User: Which surface of Acinetobacter cytochrome b562 does this 89-residue minibinder cover?

Target: MKKLIISLLISGAAILTQNTMAADLDTDMWALAKNYKAFHKSENTSDALKSLDAMKFAANDAKQSVPNKLKSLAKDDVQVVGYQAGLDALIAEIDKTATLVQANQLDQAKNEAKNLLTIRDENHKKFK

Starting binder: SGDDDDEEEQRRKYRKFVRDLRRFIREYLRENPGFTSAEDAVDEALEEYGWEIYGLIAGWVDDDIDDDEAKRKLRKVFLEIAEEELRKQ

Predicted complex (target, then binder):
């Protein structure tokens, strides 16, 4: 913590958005749901990428936490590792969708984005 | 007929939201028996299925609604439905 404070004082302009303090998991889930809807309502590549970036940020932030039922488990517990892997799969699918948007294939990107819900549902099944 | 059409559309969105949320909590309570408090059931459901449940309210509320207001509207309706479903057990 002291070294981070000193680094911020020395290079403060370079650390504008690198480490947002982790929002709770509830805020991340809301952001995922809201931006998934916004992505499907988007009518241009700029708005579509903005929504996907917000989803990716929320998914990465969720990796810095765990659901309450996993909080008592060690970091190497299979359930915690599975939770992390599920979010990695979600992030990879967001990136795949974003690649289609960047290729000016917004309709195909919206169809690809349906897999985000499939991955979400599969992740829930893994946490018995 | 702007006002009438908007009001009818909003009622349709609300009915869909209530129907989908009731189906969800009914299944959730069947798979997770033993709740005696609607508040506990809603809290646990949101913890487990936050994205899915929040996705239902996104179909009902305006896109520019404040996040805390949207969550509060969801929770109010969710609690009412959960209480109704718990009484059926």
């Amino acid at each position: 913590m002291k070294k981070l404070i000193i680094s911020l004082l020395i290079s403060g302009a370079a650390i504008l958005t690198q480490n947002t303090m982790a929002a709770d998991l509830d805020t991340d889930m809301w952001a995922l749901a809201k931006n998934y809807k916004a992505f499907h309502k988007s009518e241009n590549t700029s708005d579509a990428l903005k929504s996907l970036d917000a989803m990716k940020f929320a998914a990465n932030d969720a990796k810095q936490s765990v659901p309450n039922k996993l909080k008592s488990l060690a970091k190497d517990d299979v359930q915690v590792v599975g939770y992390q892997a599920g979010l990695d799969a979600l992030i990879a699918e967001i990136d795949k969708t974003a690649t289609l948007v960047q290729a000016n294939q917004l309709d195909q990107a919206k169809n690809e984005a349906k897999n985000l819900l499939t991955i979400r549902d599969e992740n829930h099944k893994k946490f018995k | 007929s702007g006002d009438d059409d908007d009001e009818e559309e909003q009622r349709r969105k609300y009915r869909k939201f209530v129907r989908d949320l009731r189906r969800f909590i009914r299944e959730y309570l069947r798979e997770n028996p033993g709740f005696t408090s609607a508040e506990d059931a809603v809290d646990e459901a949101l913890e487990e299925y936050g994205w899915e449940i929040y996705g239902l309210i996104a179909g009902w509320v305006d896109d520019d609604i404040d996040d805390d207001e949207a969550k509060r509207k969801l929770r109010k309706v969710f609690l009412e439905i959960a209480e109704e479903e718990l009484r059926k057990q």

Expert: It covers a mostly helical face. Binder Trp51 nestles among target Leu32, Ala33, Tyr36, Met55, Leu90 and Arg120, while the binder's second and third helices surround target Trp30. Acidic binder residues pair with nearby target lysines. All structures and outcomes here come from computed predictions, not from measurements.

Each mutant is built on and compared with the incumbent, the best design so far. Residues belong to the binder unless marked as the target's.

User: What about Glu47 to Met, Gly50 to Asp and Asp63 to Phe? In helix 2, Glu47 hydrogen-bonds to target Asn68 and Gly50 grazes target Met29. Loop residue Asp63 pairs with target Lys37 and Lys41.

Expert: Predicted affinity decreases sharply, and no reliable binding arrangement emerges. Lost salt bridges or crowding at position 50 could be responsible.

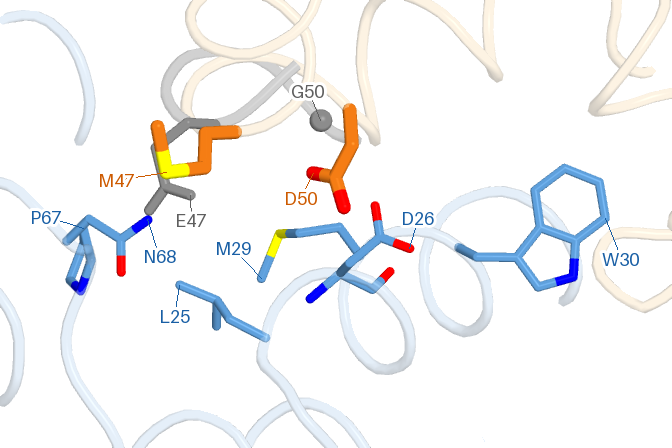
Glu47 to Met and Gly50 to Asp, overlaid on the earlier pose near target Met29 and Asn68, with old side chains gray, new ones orange and target residues blue. Each close-up shows one of several predicted models, with close polar atoms joined by dashes; only those that persist from model to model count as bonds in the text.

User: How do Gly50 to Met and Lys71 to Glu fare? Gly50 lies beside target Met29, while Lys71, in helix 3, pairs with target Asp26 and leans on target Trp30.

Expert: This is expected to be a much weaker binder, and its placement is uncertain. Glutamate may repel target Asp26, and methionine may not fit where glycine does.

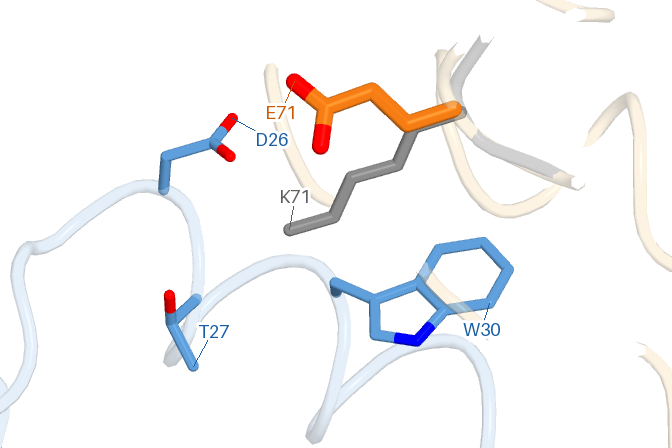
Lys71 to Glu, overlaid on the earlier pose beside target Asp26 and Trp30.

User: Consider Glu52 to Asp, Tyr54 to Pro and Ala70 to Gly. Glu52, in helix 2, bonds with target Arg120 and His124. The other two touch target Trp30.

Expert: The modelled interface deteriorates severely, leaving no trustworthy pose. Proline and glycine both tend to destabilize helices, so the scaffold may suffer along with the packing.

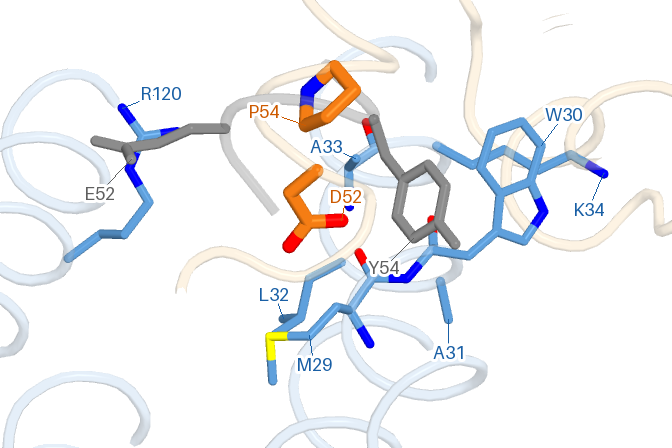
Glu52 to Asp and Tyr54 to Pro, overlaid on the earlier pose near target Trp30 and Arg120.

User: And Tyr54 to Val, Ala58 to Ile and Asp67 to Met? Tyr54 contacts target Asp26, Met29 and Trp30, Ala58 meets target Lys37, and Asp67 bonds with target Trp30 and Lys34.

Expert: The predicted effect is strongly negative, with no dependable contacts to inspect. Extra hydrophobic side chains probably cannot replace a fitted aromatic ring and specific polar bonds.

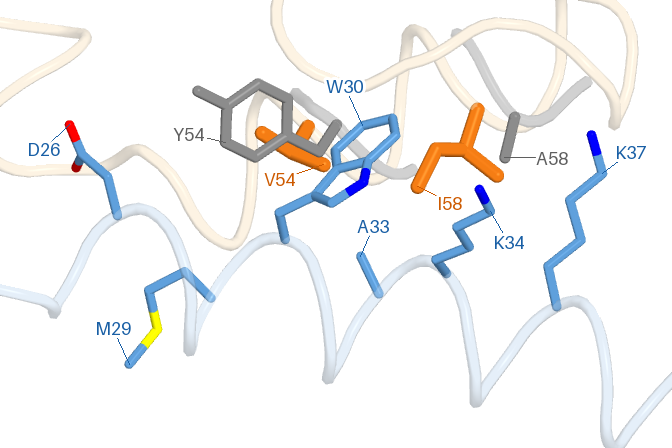
Tyr54 to Val and Ala58 to Ile near target Asp26, Trp30 and Lys37.

User: What of Glu52 to Asn, Ala70 to Ser and Lys71 to Ala? Glu52 pairs with target Arg120, Ala70 touches target Trp30, and Lys71 pairs with target Asp26.

Expert: Together they are predicted to be very harmful, and the binder cannot be placed reliably. Removing both charges while thinning the packing around target Trp30 may explain it.

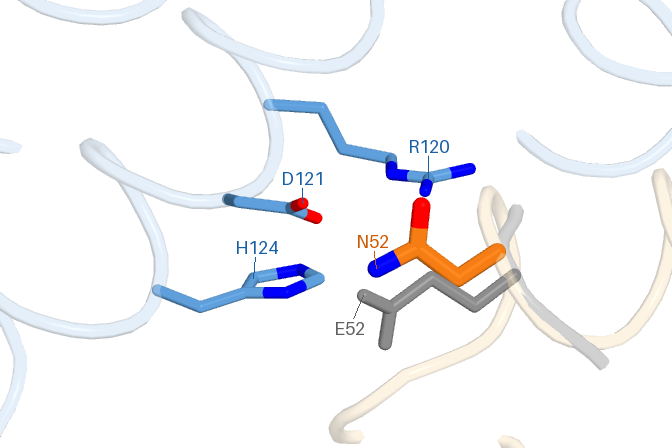
Glu52 to Asn, overlaid on the earlier pose by target Arg120 and His124.

User: Take Glu48 to Val, Tyr54 to Gln and Lys71 to Arg. Glu48 forms a salt bridge with target Lys69, and the others contact target Asp26 and Trp30.

Expert: Predicted affinity decreases greatly, without a credible pose. Arginine preserves the charge at position 71, so losing the acid or the ring seems the likelier cause.

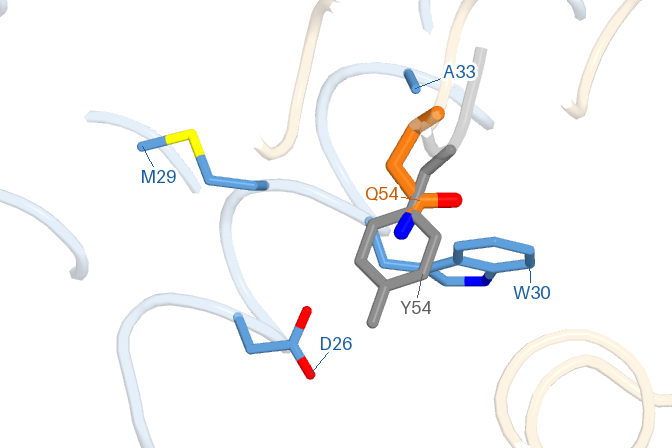
Tyr54 to Gln beside target Asp26, Met29 and Trp30.

User: What happens with Glu52 to Lys and Val61 to Ile? Glu52 sits near target Arg120 and Asp121, and loop residue Val61 brushes target Lys37.

Expert: A far weaker binder is expected, again with unresolved geometry. Lysine might repel target Arg120, or isoleucine might disturb the loop. The starting design remains the incumbent.

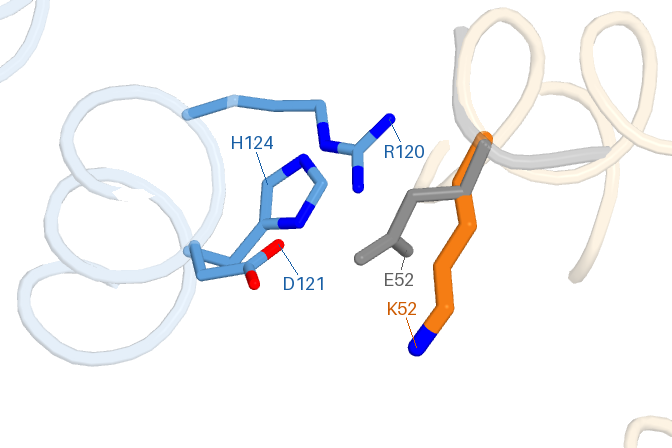
Glu52 to Lys, overlaid on the earlier pose near target Arg120 and Asp121.

User: How about Phe24 to Leu in helix 1 and Ala41 to Leu in helix 2? Neither original residue consistently touches the target.

Expert: The modelled interface improves, and this mutant becomes the incumbent. Neither leucine makes steady target contact, but Trp51 now reaches target Leu116, and Ala58 and Ile65 meet target Trp30. Glu52 loses its bonds to target Arg120 and His124. Repacking within the binder may adjust how its helices present themselves.

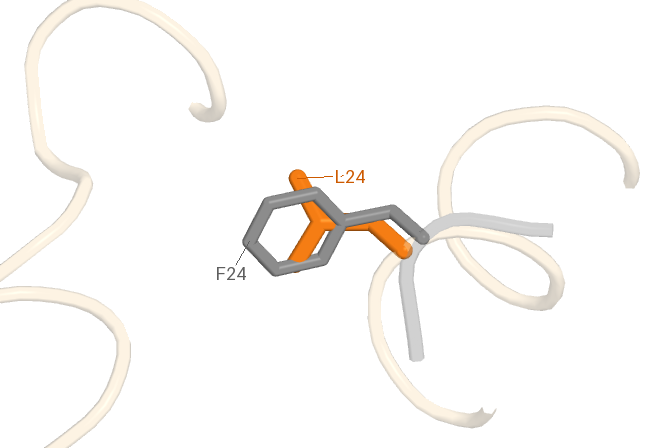
Phe24 to Leu, with no target residue close enough to draw.

User: Consider Leu46 to Phe, Glu47 to Met and Asp67 to Glu. Leu46 skims target Asp26, Glu47 contacts target Pro67 and Asn68, and Asp67 bonds with target Trp30 and Lys34.

Expert: This combination is predicted to be very harmful. Phe46 rests against target Asp26, but Met47 loses the bonds to target Asn68. Glu67 leaves target Lys34 and hydrogen-bonds to target Thr27, close to the negative target Asp26. Trp51 also loses part of its packing. These costs apparently outweigh the bonds Tyr54 and Lys71 make to target Asp26.

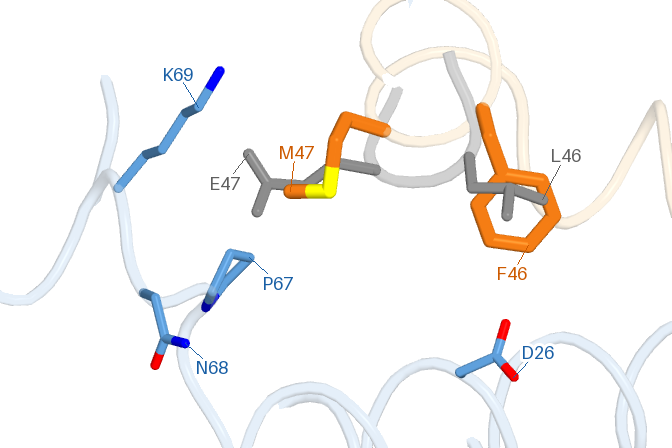
Glu47 to Met and Leu46 to Phe near target Asp26, Pro67 and Asn68.

User: What does Ile57 to Leu do alone? Ile57, in helix 2, lies against target Trp30.

Expert: Predicted affinity increases, so Leu57 is carried forward. It touches the same tryptophan, and the contacts do not explain the gain. Leucine's greater preference for helices may contribute.

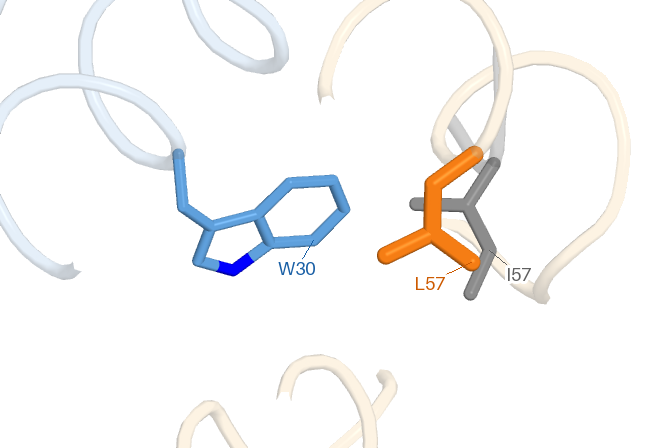
Ile57 to Leu against target Trp30.

User: And Val42 to Leu, Glu47 to Ser and Gly59 to Asp, all in helix 2? Only Glu47 has steady partners, target Pro67 and Asn68.

Expert: The predicted effect is positive, and all three join the incumbent. Ser47 keeps a hydrogen bond to the backbone of target Asn68, Asp59 grazes target Lys37, and Leu42 has no steady partner. Asn32 gains a hydrogen bond to target Lys69 and Glu44 to target Asn68, while Ile65 leaves target Trp30. The smaller serine may let this polar edge close up, although no mutation is isolated.

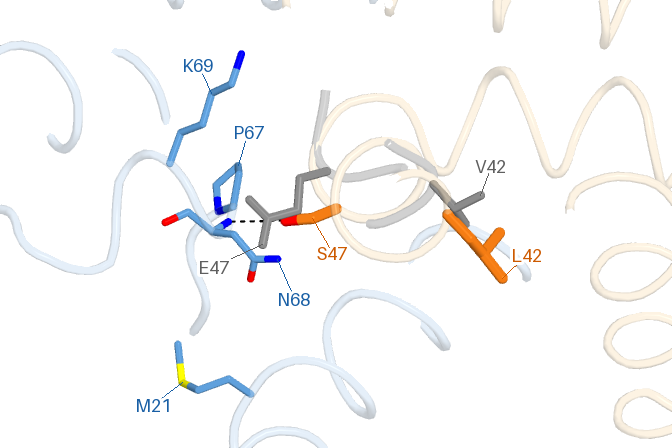
Glu47 to Ser and Val42 to Leu, with target Pro67, Asn68 and Lys69.

User: What about Tyr28 to Asp, Asp40 to Gln and Glu52 to Ala? Tyr28, in helix 1, brushes target Lys69, and Asp40 has no steady target contact. In this incumbent, Glu52 again bonds with target Arg120 and His124.

Expert: The modelled interface deteriorates badly. Ala52 still touches target His124, but the binder shifts, and Asn32 and Glu44 lose their bonds to target Lys69 and Asn68. Tyr28 may help support that edge.

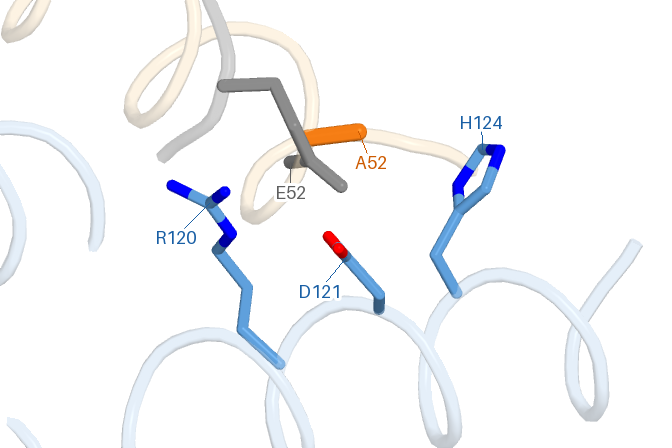
Glu52 to Ala near target Arg120, Asp121 and His124.

User: How do Glu31 to Leu, Leu46 to Glu and Glu52 to Arg fare? Glu31 pairs with target Lys128, Leu46 skims target Asp26, and Glu52 pairs with target Arg120.

Expert: This mutant is expected to be a weaker binder. Leu31 gives up the salt bridge, while Glu46 and Arg52 face like charges at target Asp26 and Arg120. Tyr54 also loses its hydrogen bond to target Asp26. Poorer charge matching is a plausible cause.

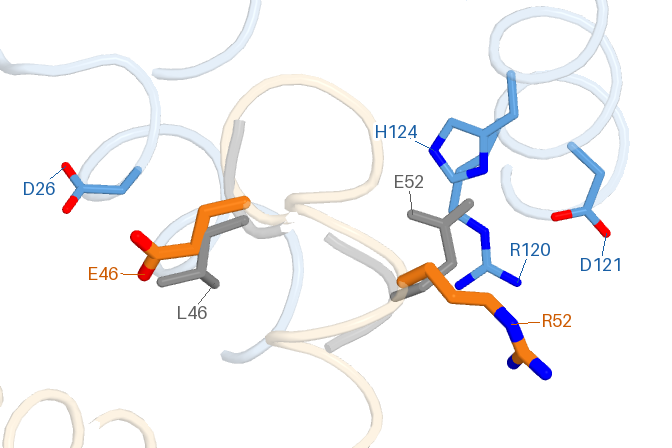
Glu52 to Arg and Leu46 to Glu near target Arg120 and Asp26.

User: What about Glu52 to Ala by itself, given the glutamate's bonds to target Arg120 and His124?

Expert: It is predicted to be harmless, with no clear gain, so the incumbent stays. Alanine hardly reaches either partner, and Tyr49 loses its hydrogen bond to target Lys128. Relief of repulsion from target Asp121 may offset the losses. The earlier large decline therefore probably requires Tyr28 to Asp, Asp40 to Gln, or both.

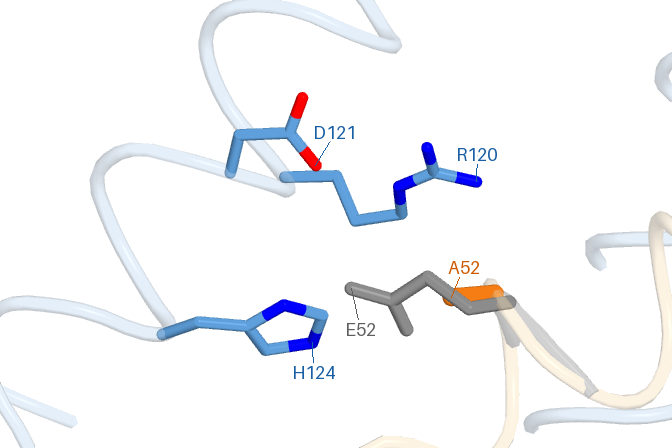
Glu52 to Ala beside target Arg120 and His124.

User: Take Tyr28 to Lys, Tyr49 to Phe and Ala70 to Arg. Tyr28 grazes target Lys69, Tyr49 contacts target His124 and Lys128, and Ala70 touches target Trp30.

Expert: Predicted affinity decreases steeply. Arg70 gains a salt bridge to target Asp26, and Phe49 stays against target His124 but cannot hydrogen-bond to target Lys128. The binder moves, breaking the Asn32 and Glu44 bonds. Bulk at position 70 or the loss of Tyr28 could drive that movement.

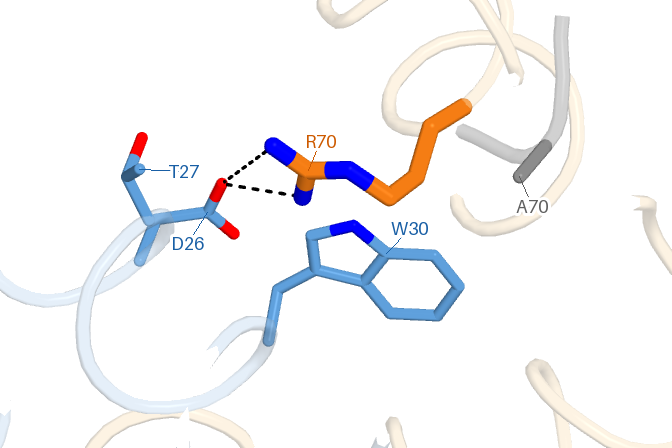
Ala70 to Arg near target Asp26, Thr27 and Trp30.

User: And Ala58 to Glu, Asp63 to Tyr and Asp67 to Thr? Ala58 touches target Trp30 and Lys37, and the aspartates pair with target Lys34, Lys37 and Lys41.

Expert: The predicted effect is strongly negative. Tyr63 has no steady partner, Thr67 keeps only its packing against target Trp30, and Glu58 lies along target Lys34 and Lys37. Asp59 picks up a salt bridge to target Lys37, seemingly too little to replace those lost.

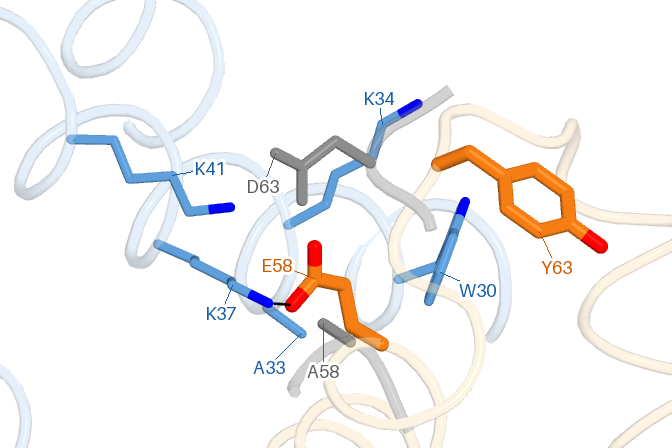
Ala58 to Glu and Asp63 to Tyr near target Lys34, Lys37 and Lys41.

User: What does Glu48 to Lys do? Its side chain pairs with target Lys69, and its backbone bonds to target His124.

Expert: The modelled interface deteriorates. The backbone bond survives, but the salt bridge goes, along with the Asn32 and Glu44 bonds, despite added packing elsewhere. As a lone mutation, it suggests that this acid helps hold the binder against the target's Asn68 and Lys69 loop.

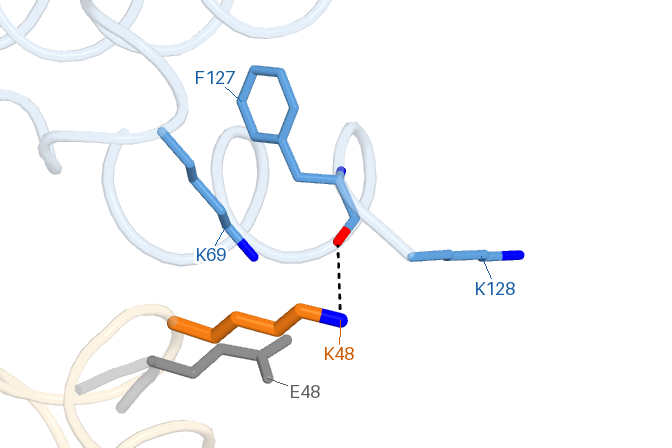
Glu48 to Lys near target Lys69, Phe127 and Lys128.

User: Consider Glu52 to Lys with Tyr54 to Leu. Glu52 bonds with target Arg120 and His124, while Tyr54 hydrogen-bonds to target Asp26 and covers target Met29 and Trp30.

Expert: A much weaker binder is expected. Lys52 finds a salt bridge with target Asp121, but Leu54 loses target Asp26, and the binder shifts, shedding the Asn32 and Glu44 bonds. Leucine may be an incomplete substitute for tyrosine's ring and hydroxyl, though Lys52 could share the blame.

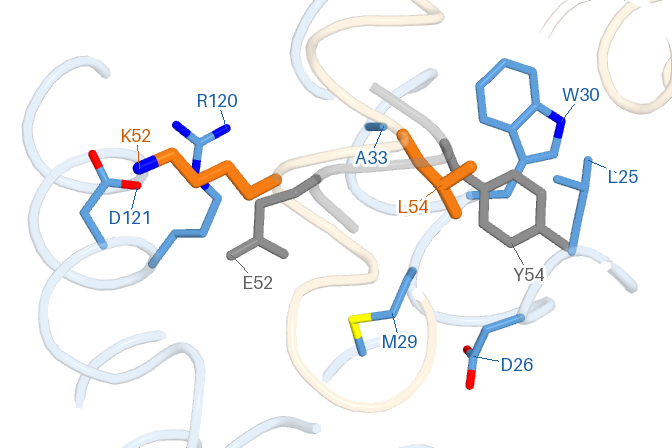
Tyr54 to Leu and Glu52 to Lys near target Asp26, Trp30, Arg120 and Asp121.

User: What about Asp43 to Asn, Glu52 to Gln and Asp67 to Arg? Asp43 brushes target Asn68, Glu52 bonds with target Arg120 and His124, and Asp67 with target Trp30 and Lys34.

Expert: Predicted affinity is about unchanged, and the incumbent stays. Asn43 still brushes target Asn68, and Gln52 keeps the hydrogen bond to target His124. Arg67 bonds with target Asp26 and Thr27, perhaps compensating for the lost salt bridges and for Leu57, Ala58 and Lys71 leaving target Trp30.

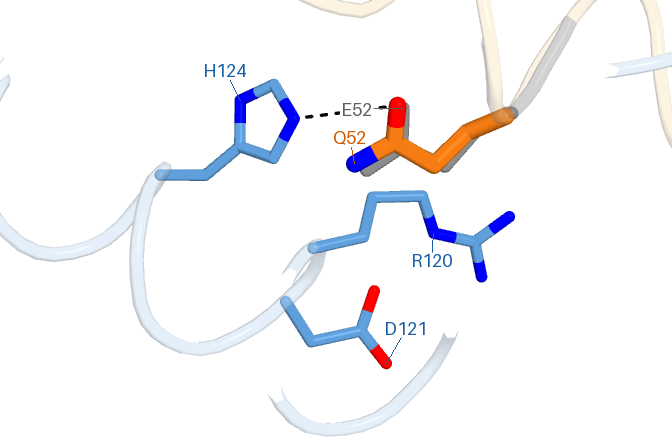
Glu52 to Gln near target Arg120, Asp121 and His124.

User: Which design comes out best overall?

Expert: It carries Phe24 to Leu, Ala41 to Leu, Val42 to Leu, Glu47 to Ser, Ile57 to Leu and Gly59 to Asp. Its interface is confidently modelled, and it is expected to be a far stronger binder than the start.

Final binder: SGDDDDEEEQRRKYRKFVRDLRRLIREYLRENPGFTSAEDLLDEALSEYGWEIYGLLADWVDDDIDDDEAKRKLRKVFLEIAEEELRKQ

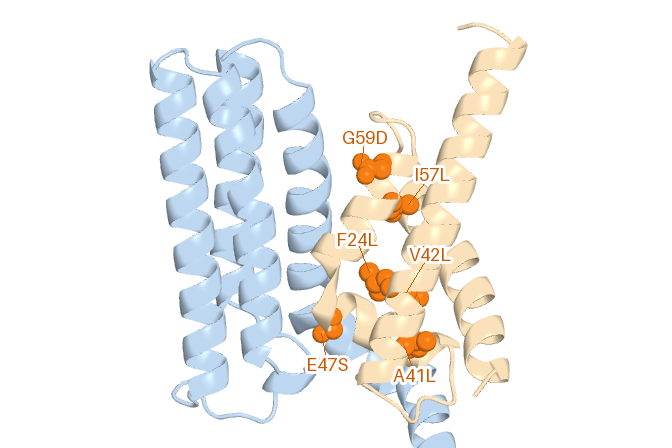
The final complex, with the target pale blue, the binder pale orange and side chains that differ from the start as orange spheres.

User: What does this target want from a binder?

Expert: The predictions favor an aromatic center with matched polar edges. Trp51 fills a largely hydrophobic pocket, though no mutant tests it. Tyr54 combines packing with a hydrogen bond to target Asp26, and every mutant replacing it fares far worse in the predictions, always alongside other mutations. Around target Trp30, leucine is preferred to isoleucine at position 57, with small alanines retained at 58 and 70.

At the edges, the favored design sets Glu48 against target Lys69, Asp63 against target Lys37 and Lys41, Glu31 against target Lys128, and Lys71 against target Asp26. Asn32, Glu44 and Ser47 hydrogen-bond to the target's Asn68 and Lys69 loop. Position 52 tolerates alanine despite the glutamate's many contacts, and position 67 accepts arginine in place of aspartate in one combination. Leucines away from the interface may help indirectly.

The predictions argue against reversing the charge at 48 and, less directly, against enlarging Gly50, replacing Tyr28, stripping the acid from 63 or putting helix breakers in the binding helices.